The starting design is a 63-residue minibinder that lays two helices against its target, the regulatory protein SoxS from Alphaproteobacteria. Every structure and binding effect described here is computed, and none is measured.

Target sequence: MRRLNVAGALVGSALLAGLSALPTPGTAAELIMVEQPGCSWCMVWNEEIGVAYPKTDEGKRAPLRRVDITDGWPEDLDNIQRERLTPTFILLEDGEEIARLRGYPGEHFFWPLLSDMLEQLEEHRKSGS

Starting binder: EKKFHYNFTEEEKKEFAKEHFERLIKLFKKNGMSPEDILQYLKYIKEMTGLDPEEVFKIFERL

Modelled complex:
Amino acid sequence: MRRLNVAGALVGSALLAGLSALPTPGTAAELIMVEQPGCSWCMVWNEEIGVAYPKTDEGKRAPLRRVDITDGWPEDLDNIQRERLTPTFILLEDGEEIARLRGYPGEHFFWPLLSDMLEQLEEHRKSGS
Amino acid sequence: EKKFHYNFTEEEKKEFAKEHFERLIKLFKKNGMSPEDILQYLKYIKEMTGLDPEEVFKIFERL
Repeated sequence: MRRLNVAGALVGSALLAGLSALPTPGTAAELIMVEQPGCSWCMVWNEEIGVAYPKTDEGKRAPLRRVDITDGWPEDLDNIQRERLTPTFILLEDGEEIARLRGYPGEHFFWPLLSDMLEQLEEHRKSGS
Repeated sequence: EKKFHYNFTEEEKKEFAKEHFERLIKLFKKNGMSPEDILQYLKYIKEMTGLDPEEVFKIFERL
């Protein structure tokens, strides 16, 4: 008479989490606005651009992140060259600087200049391997 | 009054002017610009740096 007690060594092997957590690439761009209190051109940017920016295609592609230089440089941006000229706009992709616009020459020029920066982002994305 | 109250060194003024003149040229080549737009951009550069358009052009042409 045979005892077939297969001790259930089934522990843990049935817990294959079938979900691969793929990295979420591509849409994590940010537009950093380097600002400070008393910056007149920052206030002009806020009035002319900032109100509408989140609703634009550009704002959805590269959401705004404000960095007040009087608060110190963020630790997660230590690899990005610090900037003291305000406003300065830095386009980031996955923490990497794609382009930088120092100063705000007015609404008329901001949109085509930002479009050029976003074009460089698309070129950067095409070169990803 | 659109005053920029940072201690721009003379070197920083030249670099800022050069950067923006390069952007102005790129916009002109890519999109076209009216004469009024070109003058408005050069006025911005002068407000930020104190450099006249002739001075900016000379800086841009340096090696």

The binder's first helix runs from target Arg84 and Leu85, past Arg102, to the target helix bearing Leu113 and Asp116. Its second helix covers target Phe109 and reaches target Tyr104, Pro105 and Trp41. Each round mutates the incumbent, the best design so far. Residues belong to the binder unless marked as the target's.

## Round 1: N7I, Y41L, E47R

What happens with N7I in the opening loop and Y41L and E47R in the second helix? The variant ranks far lower than the start. Tyr41 rests against target Phe109 in the incumbent, while Glu47 only grazes the target and Asn7 has no steady partner. Losing the ring is a plausible cause, but the variant cannot be placed reliably.

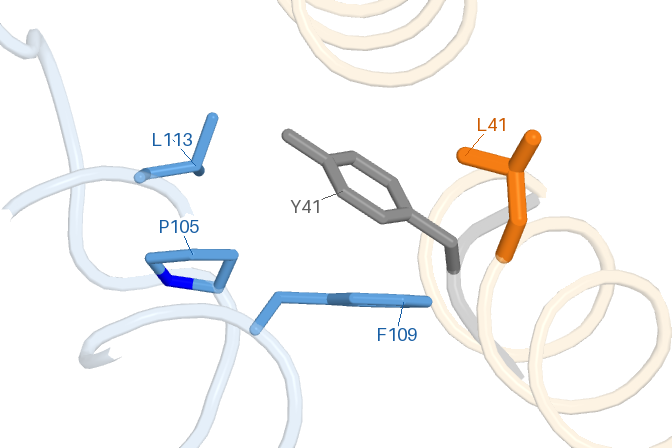
Y41L, with the old side chain gray, the new one orange, and target Pro105, Phe109 and Leu113 blue. Each close-up shows one of several predicted models, with close polar atoms joined by dashes; only those that persist from model to model count as bonds in the text.

## Round 2: Y6F, D37E, Y41L

How does Y41L fare alongside Y6F and D37E? It is predicted to bind far worse, with no dependable pose. Leucine again replaces the ring beside target Phe109, and the longer glutamate may upset Asp37's hydrogen bond to target His108.

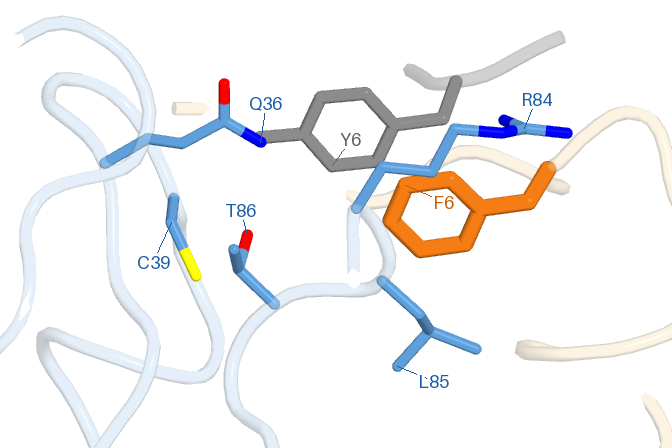
Y6F near target Cys39, Leu85 and Thr86.

## Round 3: E12K, E19Q, H20D

What if the first helix takes E12K, E19Q and H20D? By the model, binding becomes far less likely. Glu12 and Glu19 originally form salt bridges with target Arg84 and Arg102, and His20 hydrogen-bonds to the latter's backbone. No clear pose emerges, but reversing one acid's charge and neutralizing the other probably suits these arginines poorly.

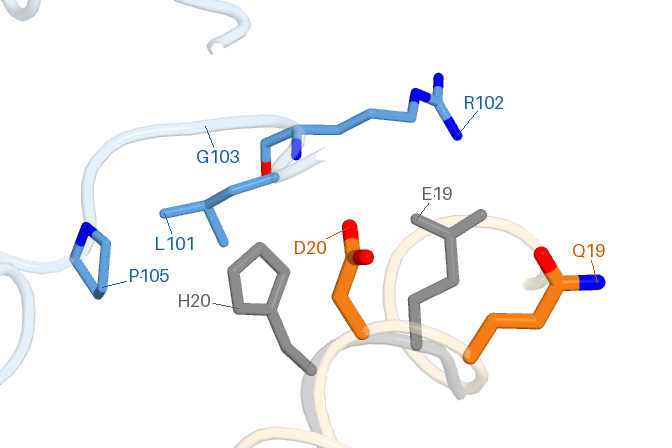
H20D and E19Q near target Arg102, with the variant laid onto the earlier pose.

## Round 4: F4I, Q40A, Y44I

Where do F4I, Q40A and Y44I leave the design? It ranks far lower, and its placement is uncertain. In the incumbent, Gln40 touches target Phe109, while Tyr44 nestles among target Trp41, Tyr104 and Pro105 and hydrogen-bonds to the backbone there. Isoleucine has neither a ring nor a polar tip, which may contribute.

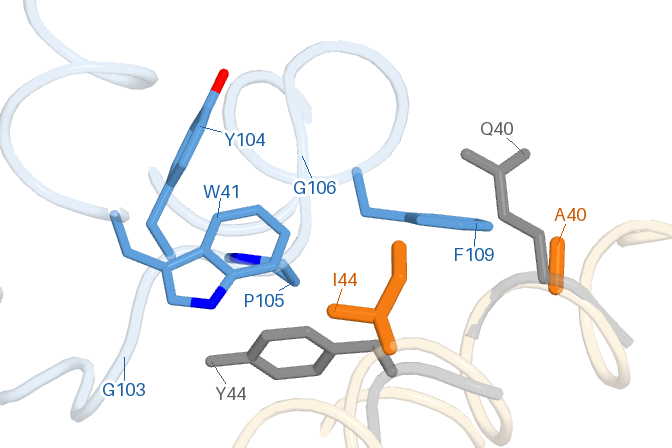
Y44I and Q40A near target Trp41, Tyr104 and Phe109.

## Round 5: Y44W

What does Y44W do alone? It is predicted to stabilize the complex, and the variant becomes the incumbent. Tryptophan keeps tyrosine's partners, including the hydrogen bond to target Tyr104's backbone, and adds target Gly103. Its broader ring probably covers this loop more fully. Elsewhere, Leu27 reaches target Phe109 and Glu19 loses its salt bridge.

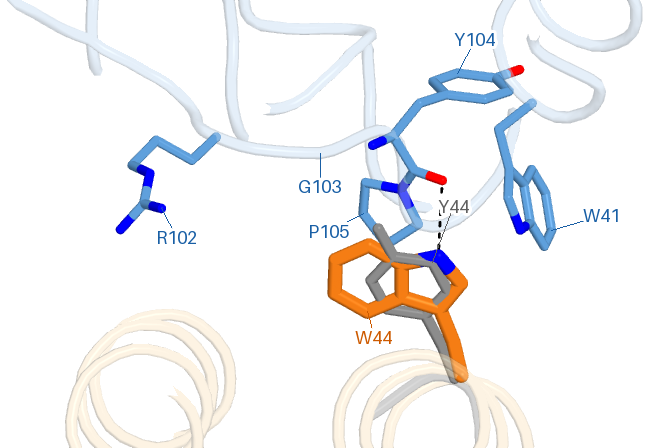
Y44W with target Trp41, Gly103, Tyr104 and Pro105.

## Round 6: K2P, R23L, E47N

How about K2P, R23L and E47N? The variant is predicted to bind better, and all three carry forward. In the first helix, Leu23 gives up arginine's contacts with target Arg100 and Leu101 but keeps target Leu113, a natural nonpolar partner. Asn47 hydrogen-bonds to target Trp41, which glutamate simply leaned against. Pro2 has no steady contact, and Glu19's salt bridge returns. No single mutation can claim the gain.

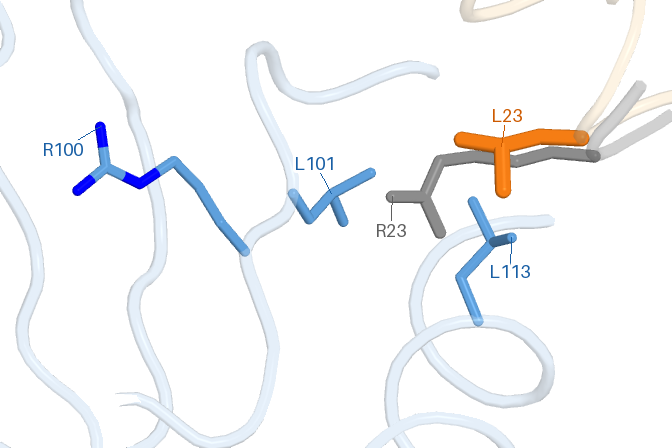
R23L with target Arg100, Leu101 and Leu113.

## Round 7: K26G, Y41T, N47S

What follows from K26G, Y41T and N47S? They are predicted to destabilize the complex greatly, leaving no trustworthy pose. Glycine removes Lys26's salt bridge to target Asp116 and may loosen the helix. Threonine probably cannot span target Pro105 and Phe109 as Tyr41 does.

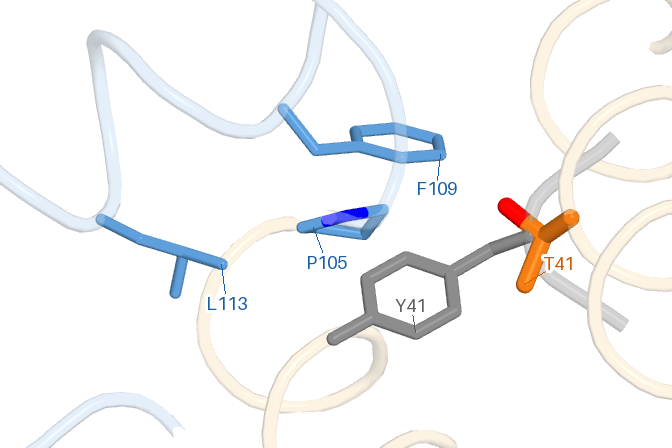
Y41T near target Pro105 and Phe109.

## Round 8: E12Y, D37H, Y41I

Do E12Y, D37H and Y41I shift the ranking? The variant is far inferior by the score and has no settled placement. It loses the acids paired with target Arg84 and His108, along with Tyr41's ring. Smaller residues at position 41 keep accompanying large drops, though never in isolation.

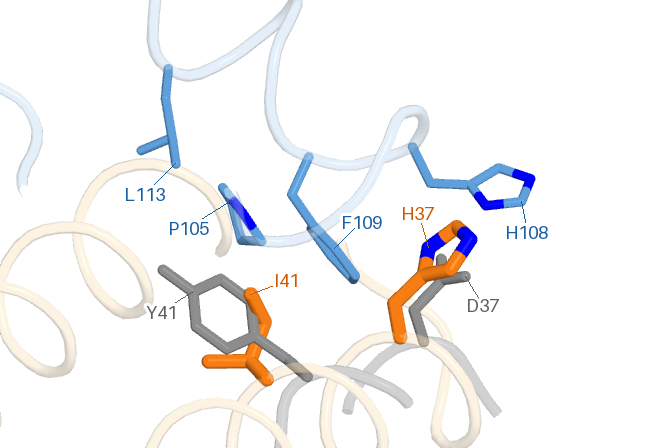
Y41I and D37H near target His108 and Phe109.

## Round 9: H5L, K30L, W44T

What comes of H5L, K30L and W44T? Predicted binding is far worse. The incumbent's His5 hydrogen-bonds to target Gly38's backbone, and Lys30 pairs with target Asp116 and Glu119. Leucine side chains can do neither, and threonine offers little of Trp44's surface. Without a reliable pose, all three remain suspects.

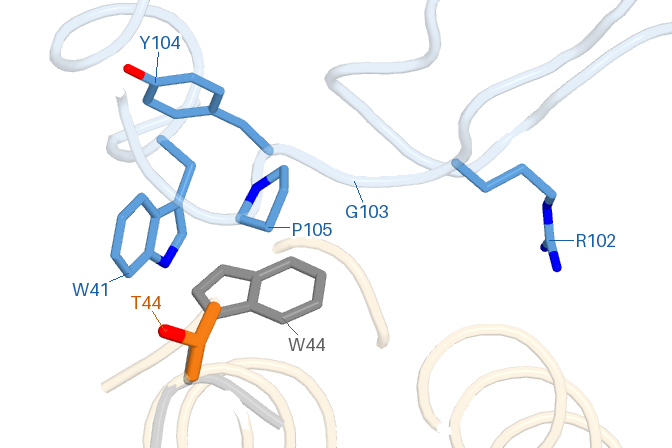
W44T near target Trp41, Tyr104 and Pro105.

## Round 10: M33Y

Does M33Y, between the helices, make a difference? It ranks about the same, so methionine stays. Both side chains lie against target Phe109, and a ring here seems to add little.

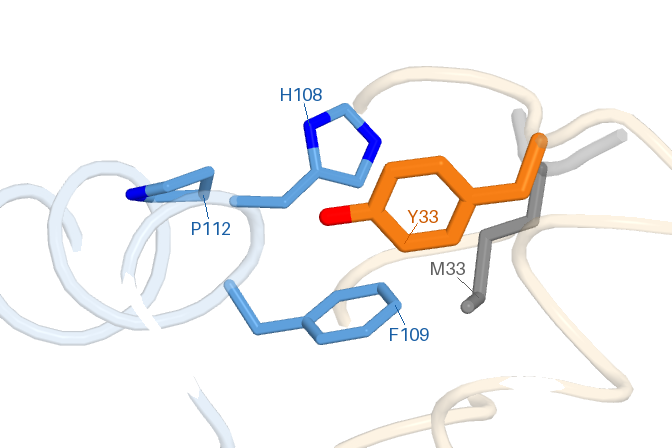
M33Y with target His108, Phe109 and Pro112.

## Round 11: E12Y, F16Y, N47D

How do E12Y, F16Y and N47D compare? The variant ranks lower. Tyr12 trades the salt bridge with target Arg84 for contact with target Leu85, and both new tyrosines hydrogen-bond to target Arg102. Asp47, however, loses the bond to target Trp41. The losses may outweigh the additions.

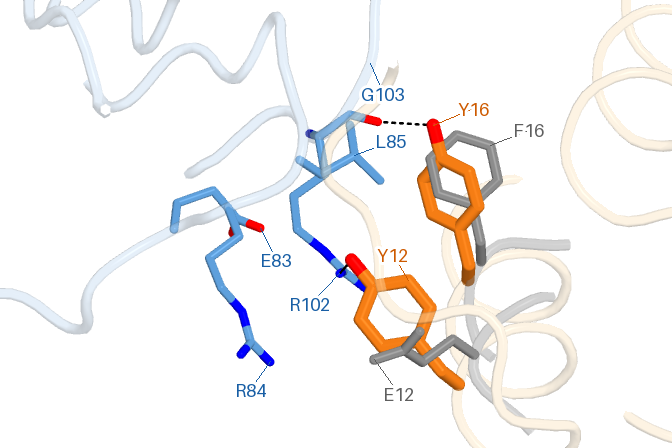
F16Y and E12Y with target Arg84, Leu85 and Arg102.

## Round 12: Y6I

What about Y6I in the opening loop? Predicted binding is essentially unchanged, and the incumbent stays. Isoleucine meets target Arg84 as tyrosine does, suggesting that this contact needs no ring.

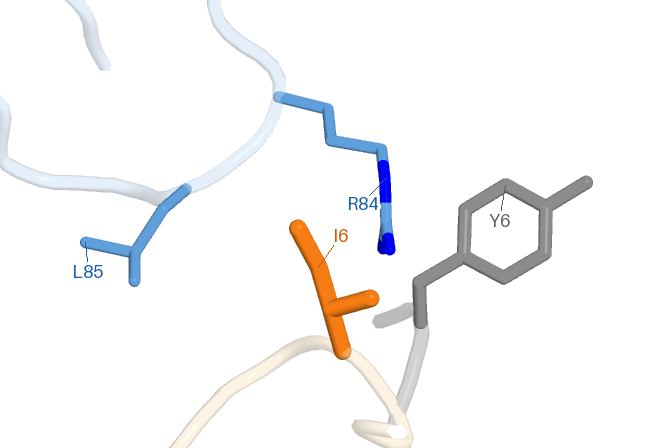
Y6I with target Arg84 and Leu85.

## Round 13: F4P, K26M

What do F4P and K26M bring? The pair is superior by the score and joins the incumbent. Met26 still lies against target Asp116, without lysine's salt bridge. Pro4, like phenylalanine, only brushes the target, but Lys3 gains a backbone hydrogen bond to target Ser40 and Tyr6 reaches target Leu85. Proline may steady the loop, although the two effects cannot be separated.

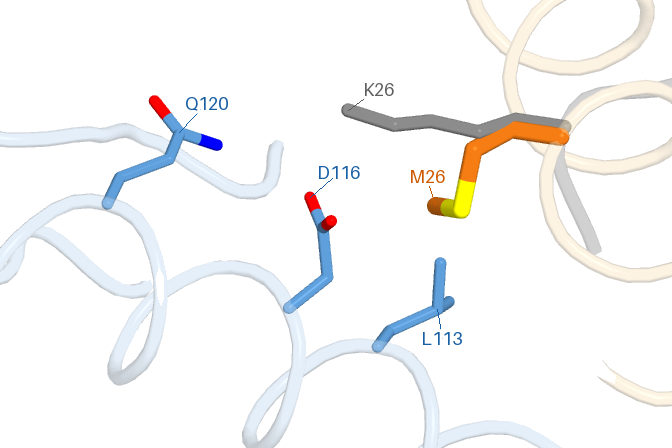
K26M with target Leu113, Asp116 and Gln120.

## Round 14: P2G, H5D, Y41W

How does the design respond to P2G, H5D and Y41W? It is far less likely to bind, by the model. Glycine abandons Pro2's contacts with target Ser40, Trp41 and Val44. Asp5 bonds to target Ser40 but leaves target Gln36 and Gly38, while the new tryptophan keeps target Phe109 and loses target Pro105. A floppier loop may be part of the cost.

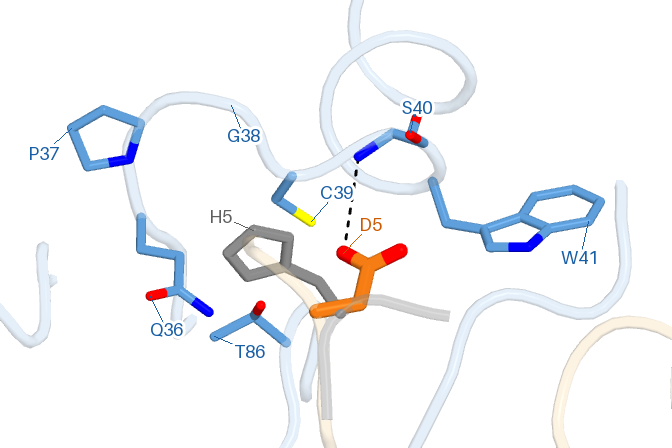
H5D with target Gln36, Gly38, Cys39 and Ser40.

## Round 15: P2N, K3I

And P2N with K3I? Together they are predicted to destabilize the complex. Both new residues merely skim the target, so Pro2's packing and Lys3's backbone bond to target Ser40 disappear. Asn47 also lets go of target Trp41. Again, proline may help seat this loop.

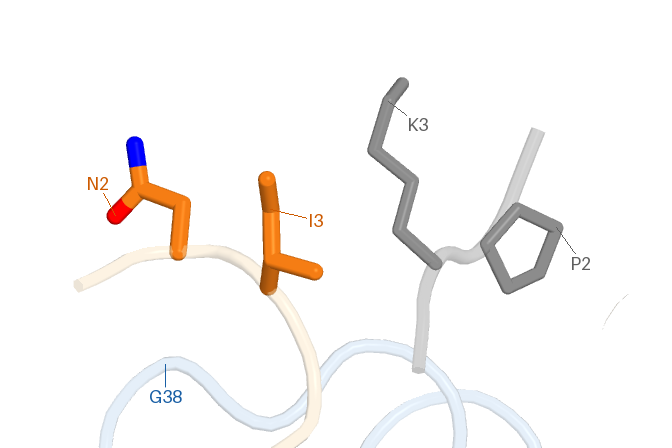
P2N and K3I near target Gly38, with the old binder laid onto the new pose.

## Round 16: H5N, Y6V

Where do H5N and Y6V land? They rank about level with the incumbent and are not kept. Asn5 exchanges histidine's contacts around target Gly38 for hydrogen bonds to target Arg84 and Thr86, apparently an even trade. Val6 retains tyrosine's contacts with target Arg84 and Leu85.

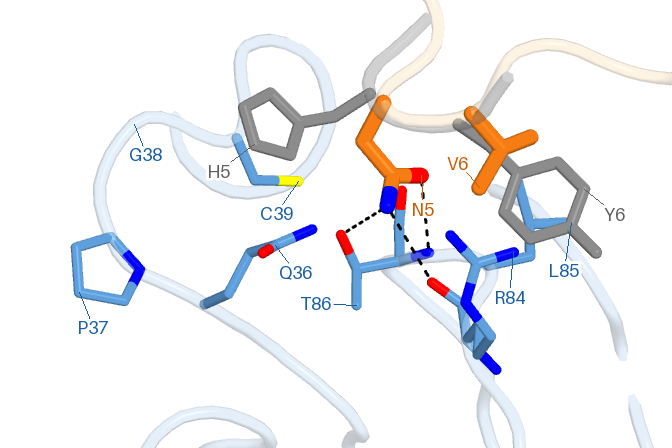
H5N and Y6V with target Gly38, Arg84, Leu85 and Thr86.

## Round 17: F8H

What does F8H do in the same loop? The variant is predicted to bind worse. Phe8 sits against target Leu85, which histidine hardly reaches. The smaller, more polar ring is probably a poorer match for leucine's hydrocarbon surface.

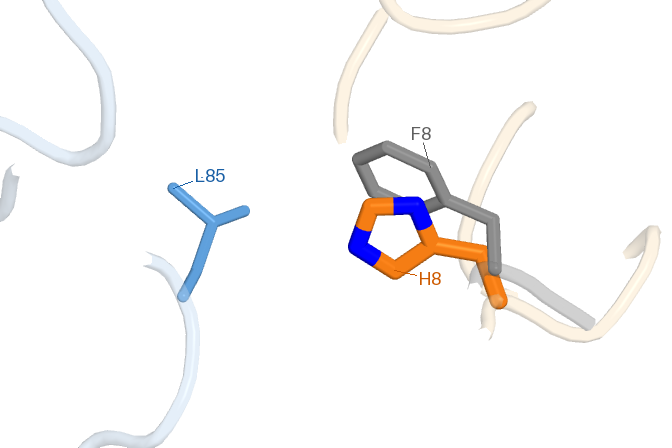
F8H beside target Leu85.

## Round 18: E19L, M48I

What if E19L and M48I alter one helix each? The design ranks far lower. Leu19 loses the salt bridge to target Arg102 and finds no replacement. Ile48 engages target Trp41 more than methionine does, but Asn47 loses its hold on that ring. Either change could contribute.

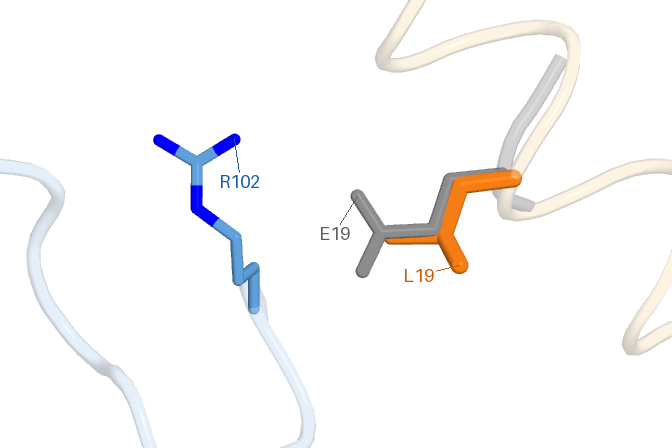
E19L near target Arg102.

## Round 19: H5F, M48I

How does M48I fare with H5F? The pair is inferior by the score. Phe5 keeps target Gln36 and Cys39 but lacks histidine's hydrogen bond to target Gly38. Ile48 again meets target Trp41 as Asn47 loses it, hinting that these neighbours compete.

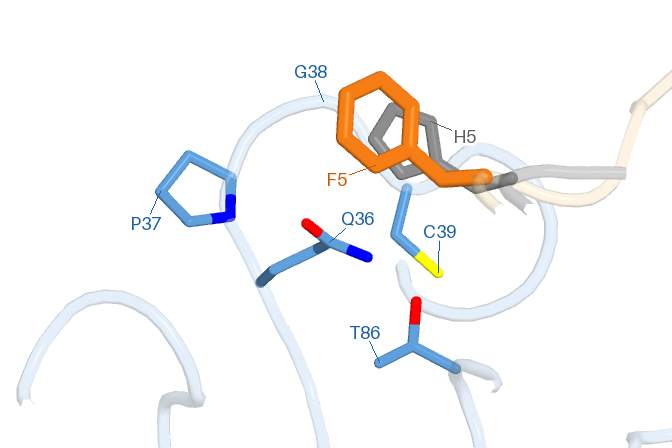
H5F with target Gln36, Gly38 and Cys39.

## What the predictions favor

The best design comes from round 13 and ranks far above the start. It carries K2P, F4P, R23L, K26M, Y44W and E47N, and its interface is modelled with confidence.

Final binder: EPKPHYNFTEEEKKEFAKEHFELLIMLFKKNGMSPEDILQYLKWIKNMTGLDPEEVFKIFERL

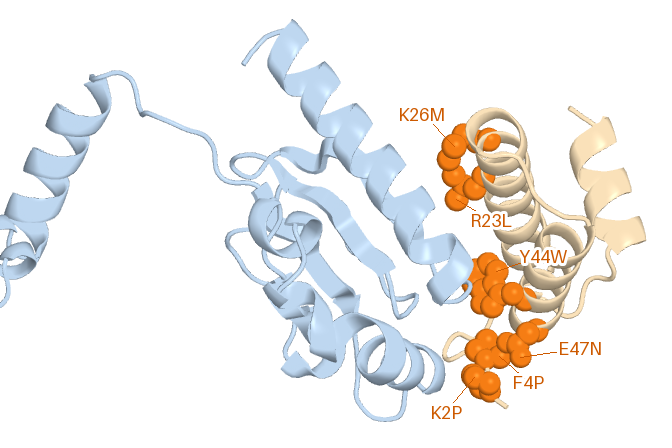
The final complex, with the target pale blue, the binder pale orange and the side chains that differ from the start as orange spheres.

The clearest preferences come from single mutations. The predictions favor tryptophan at binder position 44, against target Trp41 and the loop around target Tyr104, and a nonpolar ring at position 8, against target Leu85.

Combined mutations give softer evidence for Tyr41 over target Pro105 and Phe109, Asp37 beside target His108, an acid at 19 facing target Arg102, and Asn47 bonding to target Trp41. They also point to nonpolar side chains at 23 and 26, prolines at 2 and 4, and a hydrogen-bonding histidine or asparagine at 5. Positions 6 and 33 tolerate some variety.

The predictions argue against shrinking the rings at 41 and 44, replacing Pro2, or adding contacts at the expense of Asn47's hydrogen bond.